The target is guanylate kinase from Hamiltosporidium, an enzyme of the family that phosphorylates GMP to GDP. The sequence used here may represent one domain of the protein.

Target sequence: MYVVISGPSGSGKSSVIKLLMANNTNIKFSISYTTRQKRCEEKENIDYHFVSKETFLEMVKQKRFVEYTLYNDNYYGTPFCEEHENEIIIFDLDRNGVKSLMNSGVKCLFIYIHCDVENLKERLYKRLGNSISQENLNDIEKRISRIEKDLEVFRKEDYDLVVENSDLYQTYKTVEEFILNK

The binding site is mostly helical, with adjoining loops, and combines nonpolar side chains with several lysines and arginines. The binder is a 67-residue minibinder that presents a set of β-strands to this surface.

Starting binder sequence: EEFEYFEVSRKGRYYLVIFMENKDGDKIIFIFREDEDGDFEFQRKYDADELEKFTEEEAEKALEELQ

Computed backbone of the complex, before any changes:
């Protein structure tokens, strides 16, 4: 079974995915391909499948990617995965990837983790405490602006589950129960 | 099952340190670092089977071991 987990920056979706995998051995994560060089702290076939540009473009011709993009002269692609019985494959995709999977006809659950923007604002301003500067305020406003832009393109009808992440544990348990009851 | 977490700052960076006891009884600590865009990027997983109680002090200790 495929499961797509989407959400804006700061939604906590990466944390939710890691918690799901830690408590469920049948839950796997789809590892992306990239053409950028592996960093020394990264592990082959764990962080990415590191491939040449030639290999990547051949995979594109073979329609092996759910989605792919070009960023800073490097390609990134999320592959289709072979499903095994009782396995759950998690994809972390943006709106374009969600749309691509919807159009592919592959059976999939679509989950959106919504950011609690007011809660995030409160935490970010609290972190400043007495160290308020114009640079710090600008950084916070940039983060909020990006989240609000992501929320503008969000369409509730595209998802089987929408969860607002105001409490990480409750969000993780809600998503887990939804996935395991399907 | 037990779950607790703390947001910890260190050297100008913000971290999310999560403690989880899974349904098999394994105790795990996850560390995430906040990036420039405000996303939390996975850093490390530790076995925490010897830990009796997860406090903010224990979260800070786990973060020190990341270095």
């Amino acid at each position: 079974m495929y499961v797509v987990i989407s959400g804006p920056s700061g939604s906590g979706k990466s944390s939710v995915i890691k918690l799901l995998m830690a408590n469920n051995t049948n839950i796997k994560f789809s590892i992306s391909y990239t053409t950028r060089q592996k960093r020394c702290e990264e592990k082959e076939n764990i962080d990415y499948h590191f491939v040449s540009k030639e290999t990547f473009l051949e995979m594109v011709k073979q329609k092996r990617f759910v989605e792919y993009t070009l960023y800073n002269d490097n390609y990134y692609g999320t592959p289709f995965c072979e499903e095994h019985e009782n396995e759950i494959i998690i994809f972390d995709l943006d709106r374009n990837g969600v749309k691509s999977l919807m159009n592919s006809g592959v059976k999939c659950l679509f989950i959106y983790i919504h950011c609690d923007v007011e809660n995030l604002k409160e935490r970010l301003y609290k972190r400043l405490g007495n160290s308020i500067s114009q640079e710090n305020l600008n950084d916070i406003e940039k983060r909020i602006s990006r989240i609000e832009k992501d929320l503008e393109v969000f369409r509730k009808e595209d998802y089987d589950l929408v969860v607002e992440n105001s409490d990480l544990y409750q969000t993780y348990k809600t998503v887990e129960e939804f996935i395991l009851n399907k | 099952e037990e779950f607790e977490y703390f947001e910890v700052s260190r050297k100008g960076r913000y971290y999310l340190v999560i403690f989880m006891e899974n349904k098999d009884g394994d105790k795990i600590i996850f560390i995430f670092r906040e990036d420039e865009d405000g996303d939390f990027e996975f850093q490390r997983k530790y076995d925490a089977d010897e830990l009796e109680k997860f406090t903010e002090e224990e979260a800070e200790k786990a973060l020190e071991e990341l270095q």

All structures and outcomes are computed rather than measured, with each shift in binding reflecting how a structure prediction model rates the interface. Every change is made in the binder, and each mutant is compared with the baseline, the best design up to that point, beginning with the starting sequence.

Phe32Val changes a residue in the binder's third strand that packs against target Ser15 and Lys18. The mutant is computed to be unfavorable. The model cannot place it reliably, so its contacts are unknown. Valine is short and branched, and probably cannot cover the helix surface that the flat phenyl ring does.

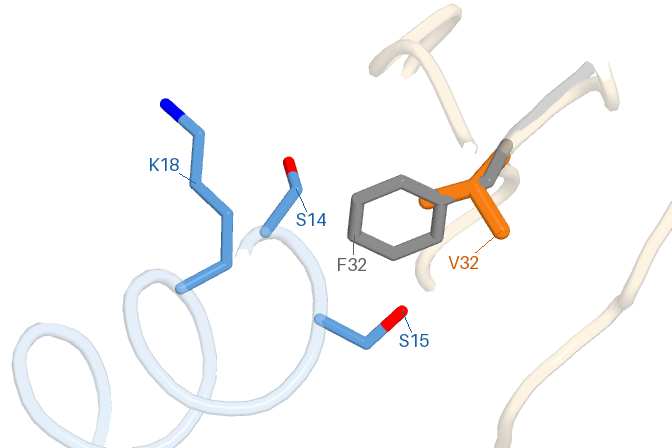
Phe32Val, overlaid on the baseline pose near target Ser14, Ser15 and Lys18, with the old side chain gray, the new one orange and target residues blue, as in all close-ups. Here and below, any dashes link polar atoms that lie close in one sampled model; the discussion ignores those that don't recur across predictions.

Phe32Tyr + Asp37Ala alters the same ring over target Ser15 and Lys18, along with a loop aspartate that forms a salt bridge with target Arg146. This pair is computed to be strongly unfavorable, and no dependable pose emerges. The added hydroxyl may be hard to accommodate, and alanine cannot pair with arginine, but the two effects cannot be separated.

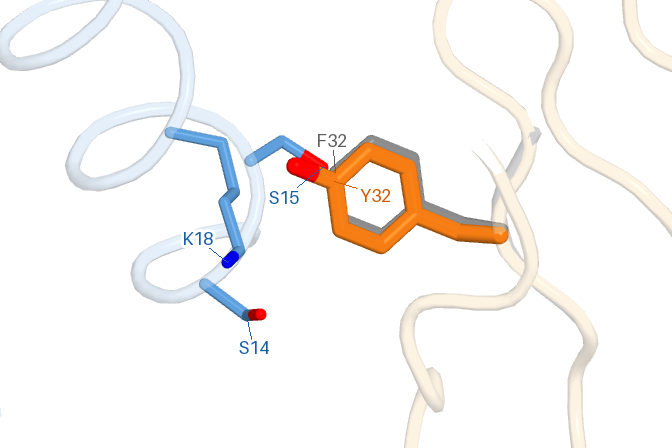
Phe32Tyr, overlaid on the baseline pose, with target Ser14, Ser15 and Lys18.

Phe3Trp + Phe32Lys replaces a first-strand ring that rests on target Leu19, Leu168 and Tyr169, together with the ring at target Ser15 and Lys18. The result is computed to be unfavorable, with an uncertain binding mode. Tryptophan could crowd the hydrophobic patch, while lysine would bring a positive charge close to target Lys18. Either could be responsible.

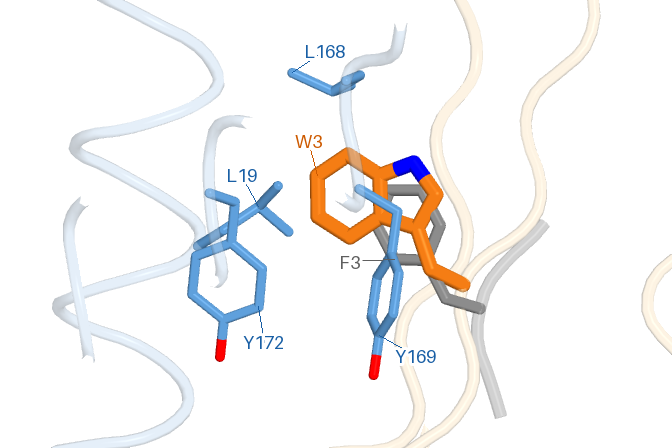
Phe3Trp, overlaid on the baseline pose, with target Leu19, Leu168, Tyr169 and Tyr172.

Glu7Arg reverses the charge of a first-strand residue that forms a salt bridge with target Arg127. On its own, this change is computed to be strongly unfavorable. The predicted arrangement is too uncertain to yield contacts, but a likely explanation is that attraction to the arginine gives way to repulsion.

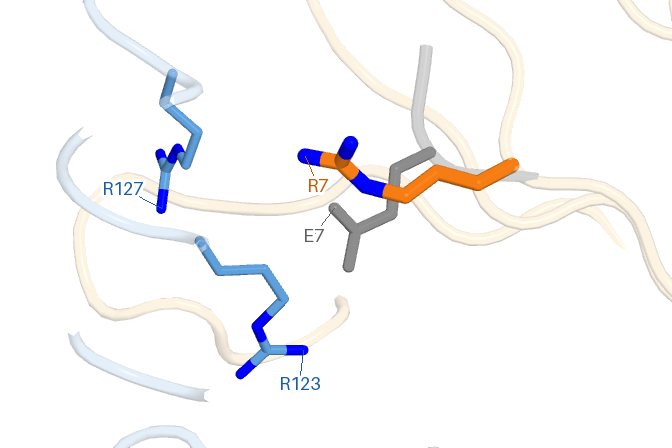
Glu7Arg with target Arg123 and Arg127.

In Ile28Trp + Asp39His, the third-strand isoleucine only grazes target Ala22, whereas the fourth-strand aspartate packs against target Ser9 and hydrogen-bonds to it and to the backbone of target Gly10. The combination is computed to be unfavorable and has no well-defined pose. Histidine may be a poor substitute for a small carboxylate at this loop, although the bulk of the tryptophan could also contribute.

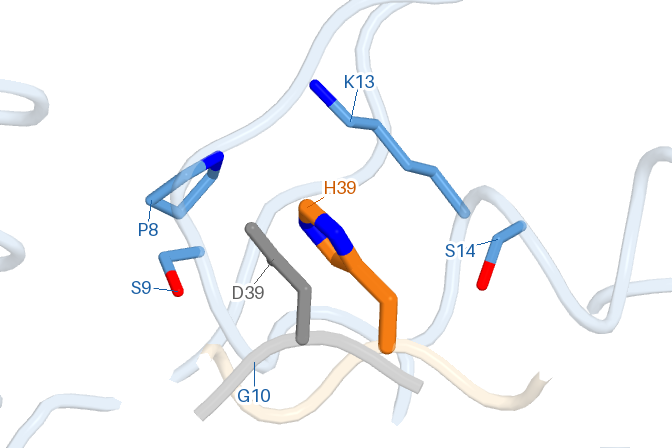
Asp39His with target Pro8, Ser9, Gly10, Lys13 and Ser14.

Asn22Ala + Glu34Lys involves opposite ends of the interface. Binder Asn22, in the second strand, hydrogen-bonds to the backbone of target Ala22 and lies against target Asn23, while binder Glu34, in the third, forms salt bridges with target Arg127 and Arg143. Together the changes are computed to be unfavorable, and the docking is unresolved. A lysine facing these arginines is a plausible cause, though neither change is tested alone.

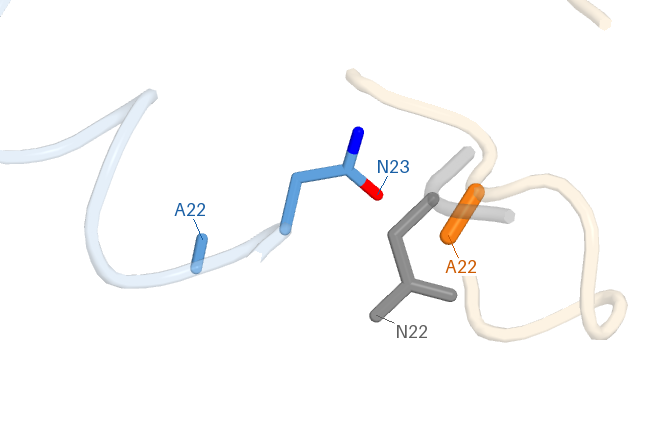
Asn22Ala, overlaid on the baseline pose, with target Ala22 and Asn23.

Glu7Phe + Asp37Arg replaces the acidic partners of target Arg127 and Arg146, respectively. It is computed to be unfavorable. The model settles on no trustworthy complex. Neither new side chain can form a salt bridge with arginine, and the pair makes the binder less negative opposite a basic surface, which may account for the result.

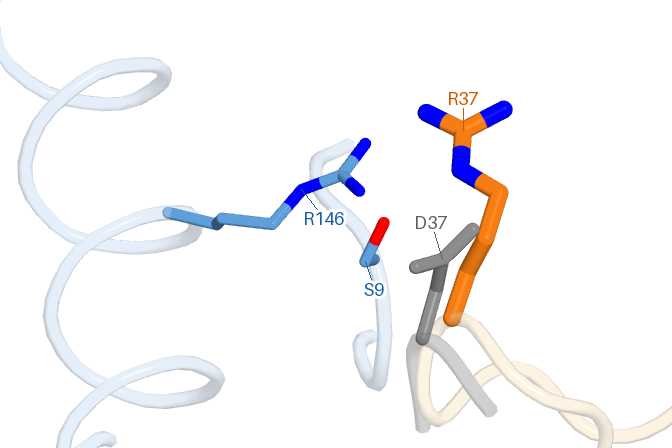
Asp37Arg, overlaid on the baseline pose, with target Ser9 and Arg146.

Glu7Ile puts a neutral, nonpolar residue in place of the glutamate paired with target Arg127. The substitution is computed to be unfavorable, again without a reliable pose. Isoleucine generally suits a β-strand, so the lost charge pairing is the likelier cause. This fits the other mutants at position 7: removing the acid is costly, and the largest penalty comes with reversing its charge.

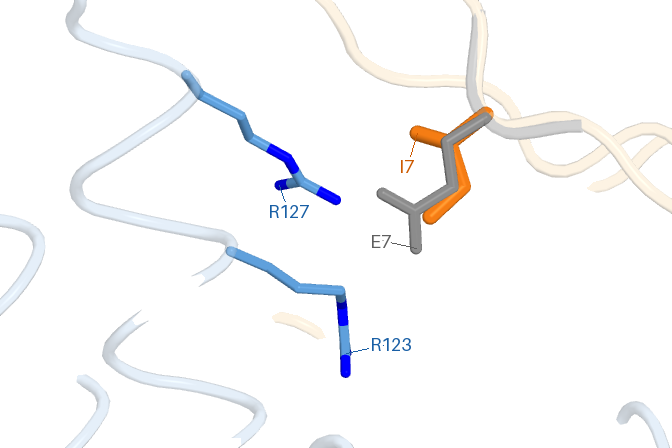
Glu7Ile, overlaid on the baseline pose, with target Arg123 and Arg127.

Asn22Lys changes only the asparagine that hydrogen-bonds to the backbone of target Ala22 and packs against target Asn23. This mutant is computed to be strongly favorable and becomes the baseline. The lysine still lies against target Asn23, but the hydrogen bond is gone and is evidently dispensable. A long, flexible side chain may suit this edge of the site, although the contacts do not explain so large a gain.

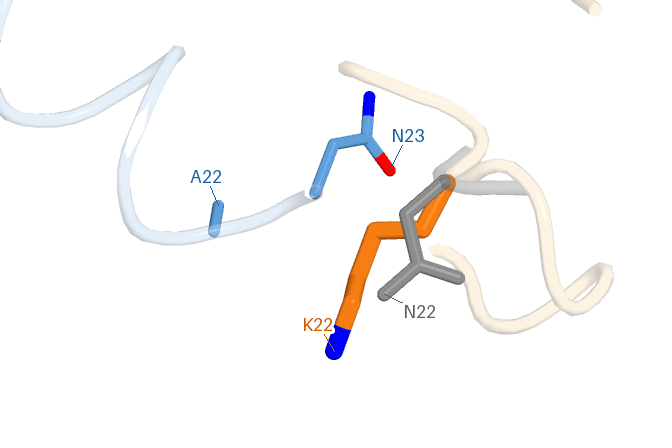
Asn22Lys with target Ala22 and Asn23.

Phe42Ala, made on the design carrying Lys22, removes a fourth-strand ring that packs against target Lys18. The truncation is computed to be unfavorable. Alanine still touches that lysine, and binder Tyr14 gains a hydrogen bond to the backbone of target Arg127. However, the backbone hydrogen bonds from binder Asp37 to target Ser9 and from binder Gly38 to target Arg143 disappear. The ring probably covers more of the lysine's aliphatic stem and helps position the nearby turn.

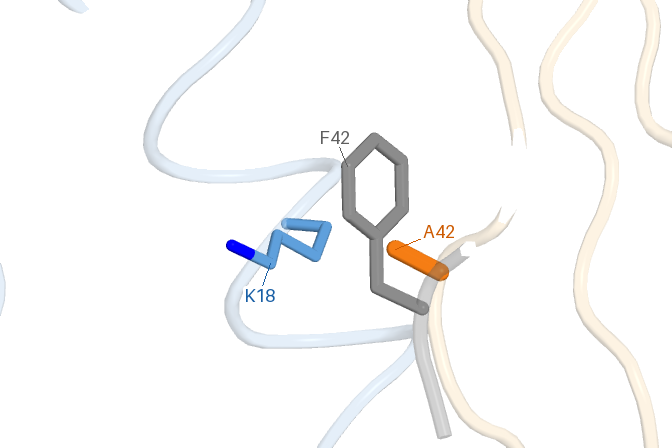
Phe42Ala with target Lys18.

Glu36Met changes a loop residue that makes only glancing contact with target Arg146. Its effect is computed to be neutral, and the baseline is retained. Methionine has no persistent contact with the target. The glutamate seems to have contributed little, which suggests that an acid near this basic surface is not necessarily useful unless it engages a partner.

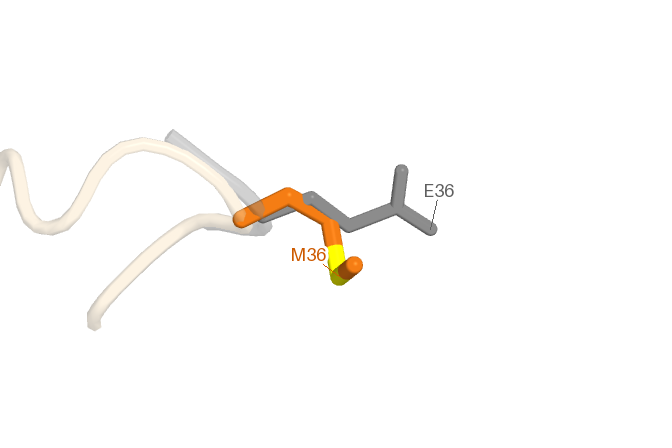
Glu36Met, with no target residue close enough to be drawn.

Phe30Leu + Glu41Lys combines a change to a third-strand ring, which in this baseline packs against target Lys18, Leu19 and Ala22, with one at a fourth-strand glutamate that has no lasting target contact. The pair is computed to be strongly favorable, and both changes join Lys22 in the new baseline. Leu30 only brushes target Lys18 and Leu19, Lys41 makes no consistent contact, and the backbone hydrogen bond from binder Phe40 to target Ser14 is lost. These contacts do not account for the gain. The smaller leucine might let the sheet settle against the helix, or the lysine might act through the binder's own fold or charge, but neither can be credited individually.

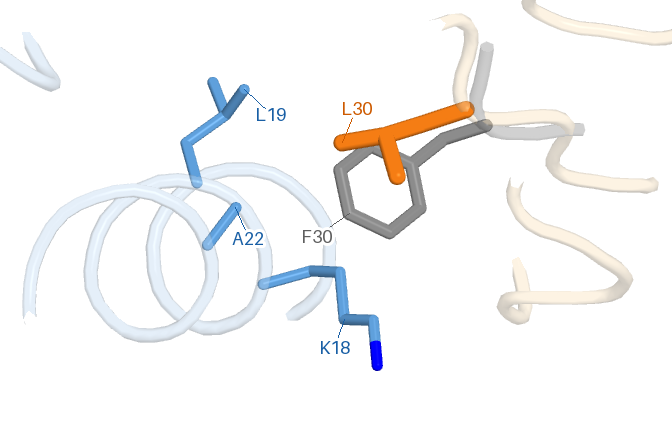
Phe30Leu with target Lys18, Leu19 and Ala22.

Asp39Tyr replaces the aspartate that packs against target Ser9 and hydrogen-bonds to Ser9 and the Gly10 backbone. Relative to the updated baseline, it is computed to be unfavorable. Tyrosine packs against target Pro8, Ser9 and Lys13 but loses the aspartate's hydrogen bonds. Elsewhere, binder Arg33 gains a salt bridge with target Glu41, and the backbones of binder Gly38 and Phe40 gain hydrogen bonds to target Ser9 and Ser14, respectively. These additions apparently do not compensate. Glycine-rich loops of this kind readily accept anions, so a compact carboxylate probably fits better than a ring, in keeping with the earlier mutant containing His39.

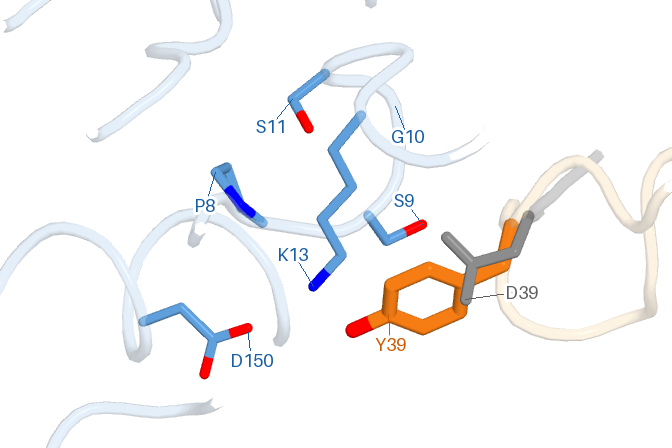
Asp39Tyr with target Pro8, Ser9, Gly10, Ser11, Lys13 and Asp150.

Asp37Glu lengthens a loop residue that, in the current baseline, only lightly touches target Ser9, Gly10 and Arg143 and no longer pairs with target Arg146. The change is computed to be essentially neutral and is not kept. Glutamate makes similarly slight contact with target Ser9, Arg143 and Arg146. With the charge preserved and the side chain loosely engaged, its length appears to matter little.

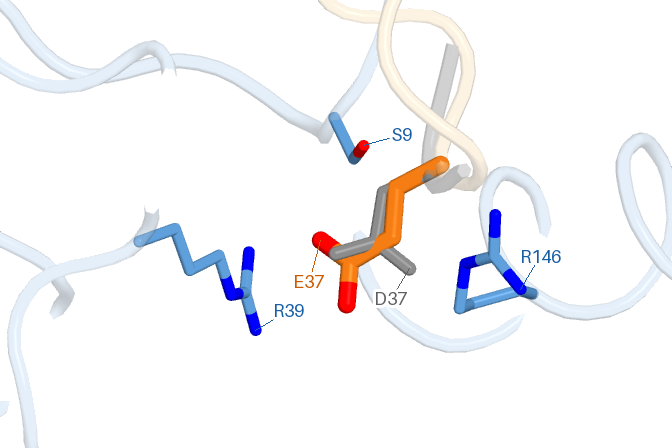
Asp37Glu with target Ser9, Arg39 and Arg146.

Glu4Val + Tyr5Asp changes adjacent first-strand residues: the glutamate has no regular contact with the target, and the tyrosine packs against target Leu168. This mutant is computed to be strongly unfavorable, and its position on the target is uncertain. Aspartate would put a charge against a nonpolar surface and is poorly suited to β-strands, making it the more likely cause, though a contribution from valine cannot be excluded.

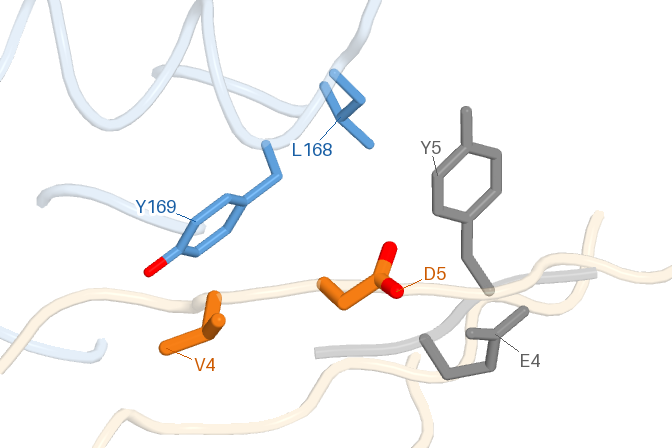
Glu4Val + Tyr5Asp, overlaid on the baseline pose, with target Leu168 and Tyr169.

Glu1Gln neutralizes the side chain of the binder's N-terminal residue, which hydrogen-bonds to target Tyr169 and forms a salt bridge with target Lys173. The outcome is computed to be neutral, so Glu1 stays. Glutamine merely skims target Asn23, Tyr169 and Lys173. Polar interactions at an exposed chain end probably contribute little, in contrast to the salt bridge at position 7 within the sheet.

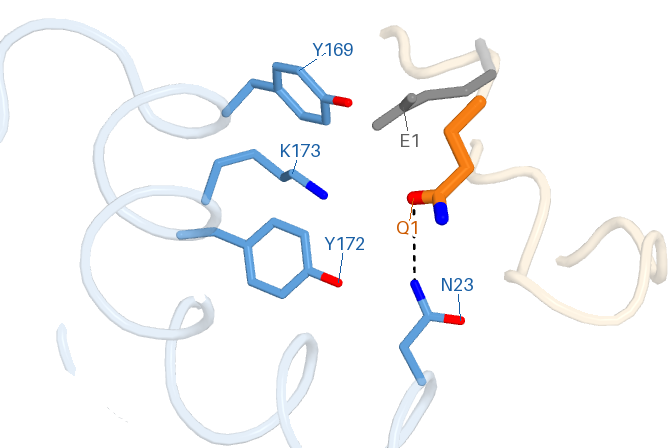
Glu1Gln with target Asn23, Tyr169, Tyr172 and Lys173.

The best design overall is Asn22Lys + Phe30Leu + Glu41Lys. It is computed to be strongly favorable relative to the starting binder, and its interface is predicted with confidence.

Final binder sequence: EEFEYFEVSRKGRYYLVIFMEKKDGDKIILIFREDEDGDFKFQRKYDADELEKFTEEEAEKALEELQ

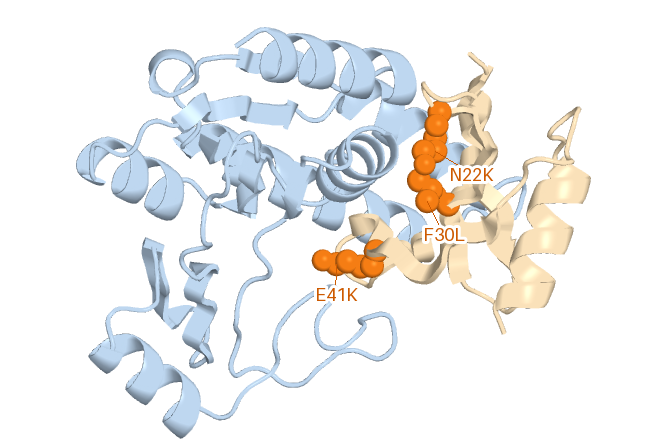
The whole final complex, with the target pale blue, the binder pale orange and the side chains that differ from the start shown as orange spheres.

For this target, the predictions favor a sheet with a nonpolar face for the helices and well-placed acids for the arginines and the glycine-rich loop. Binder Phe3, Tyr5, Ile18 and Met20 together cover target Leu19, Leu168 and Tyr169, while binder Phe32 and Phe42 pack against target Lys18. Single changes support keeping a ring at positions 32 and 42; the evidence at 3 and 5 comes from paired changes, and 18 and 20 are untested. Among the acids, binder Glu7 is favored opposite target Arg127 and binder Asp39 at target Ser9 and Gly10, with less direct support for binder Glu34 at target Arg127 and Arg143.

At the edge of the site, the predictions favor binder Lys22 against target Asn23, next to binder Lys23, which in the final model contacts target Asn23 and Asn24 and pairs with target Glu176. Binder Leu30 and Lys41 are favored as a pair, and positions 1, 36 and 37 tolerate Gln, Met and Glu, respectively. The predictions argue against shrinking the rings at 32 and 42, removing or reversing the charge at 7, placing a bulky ring at 39 and, more tentatively, introducing charge into the nonpolar face.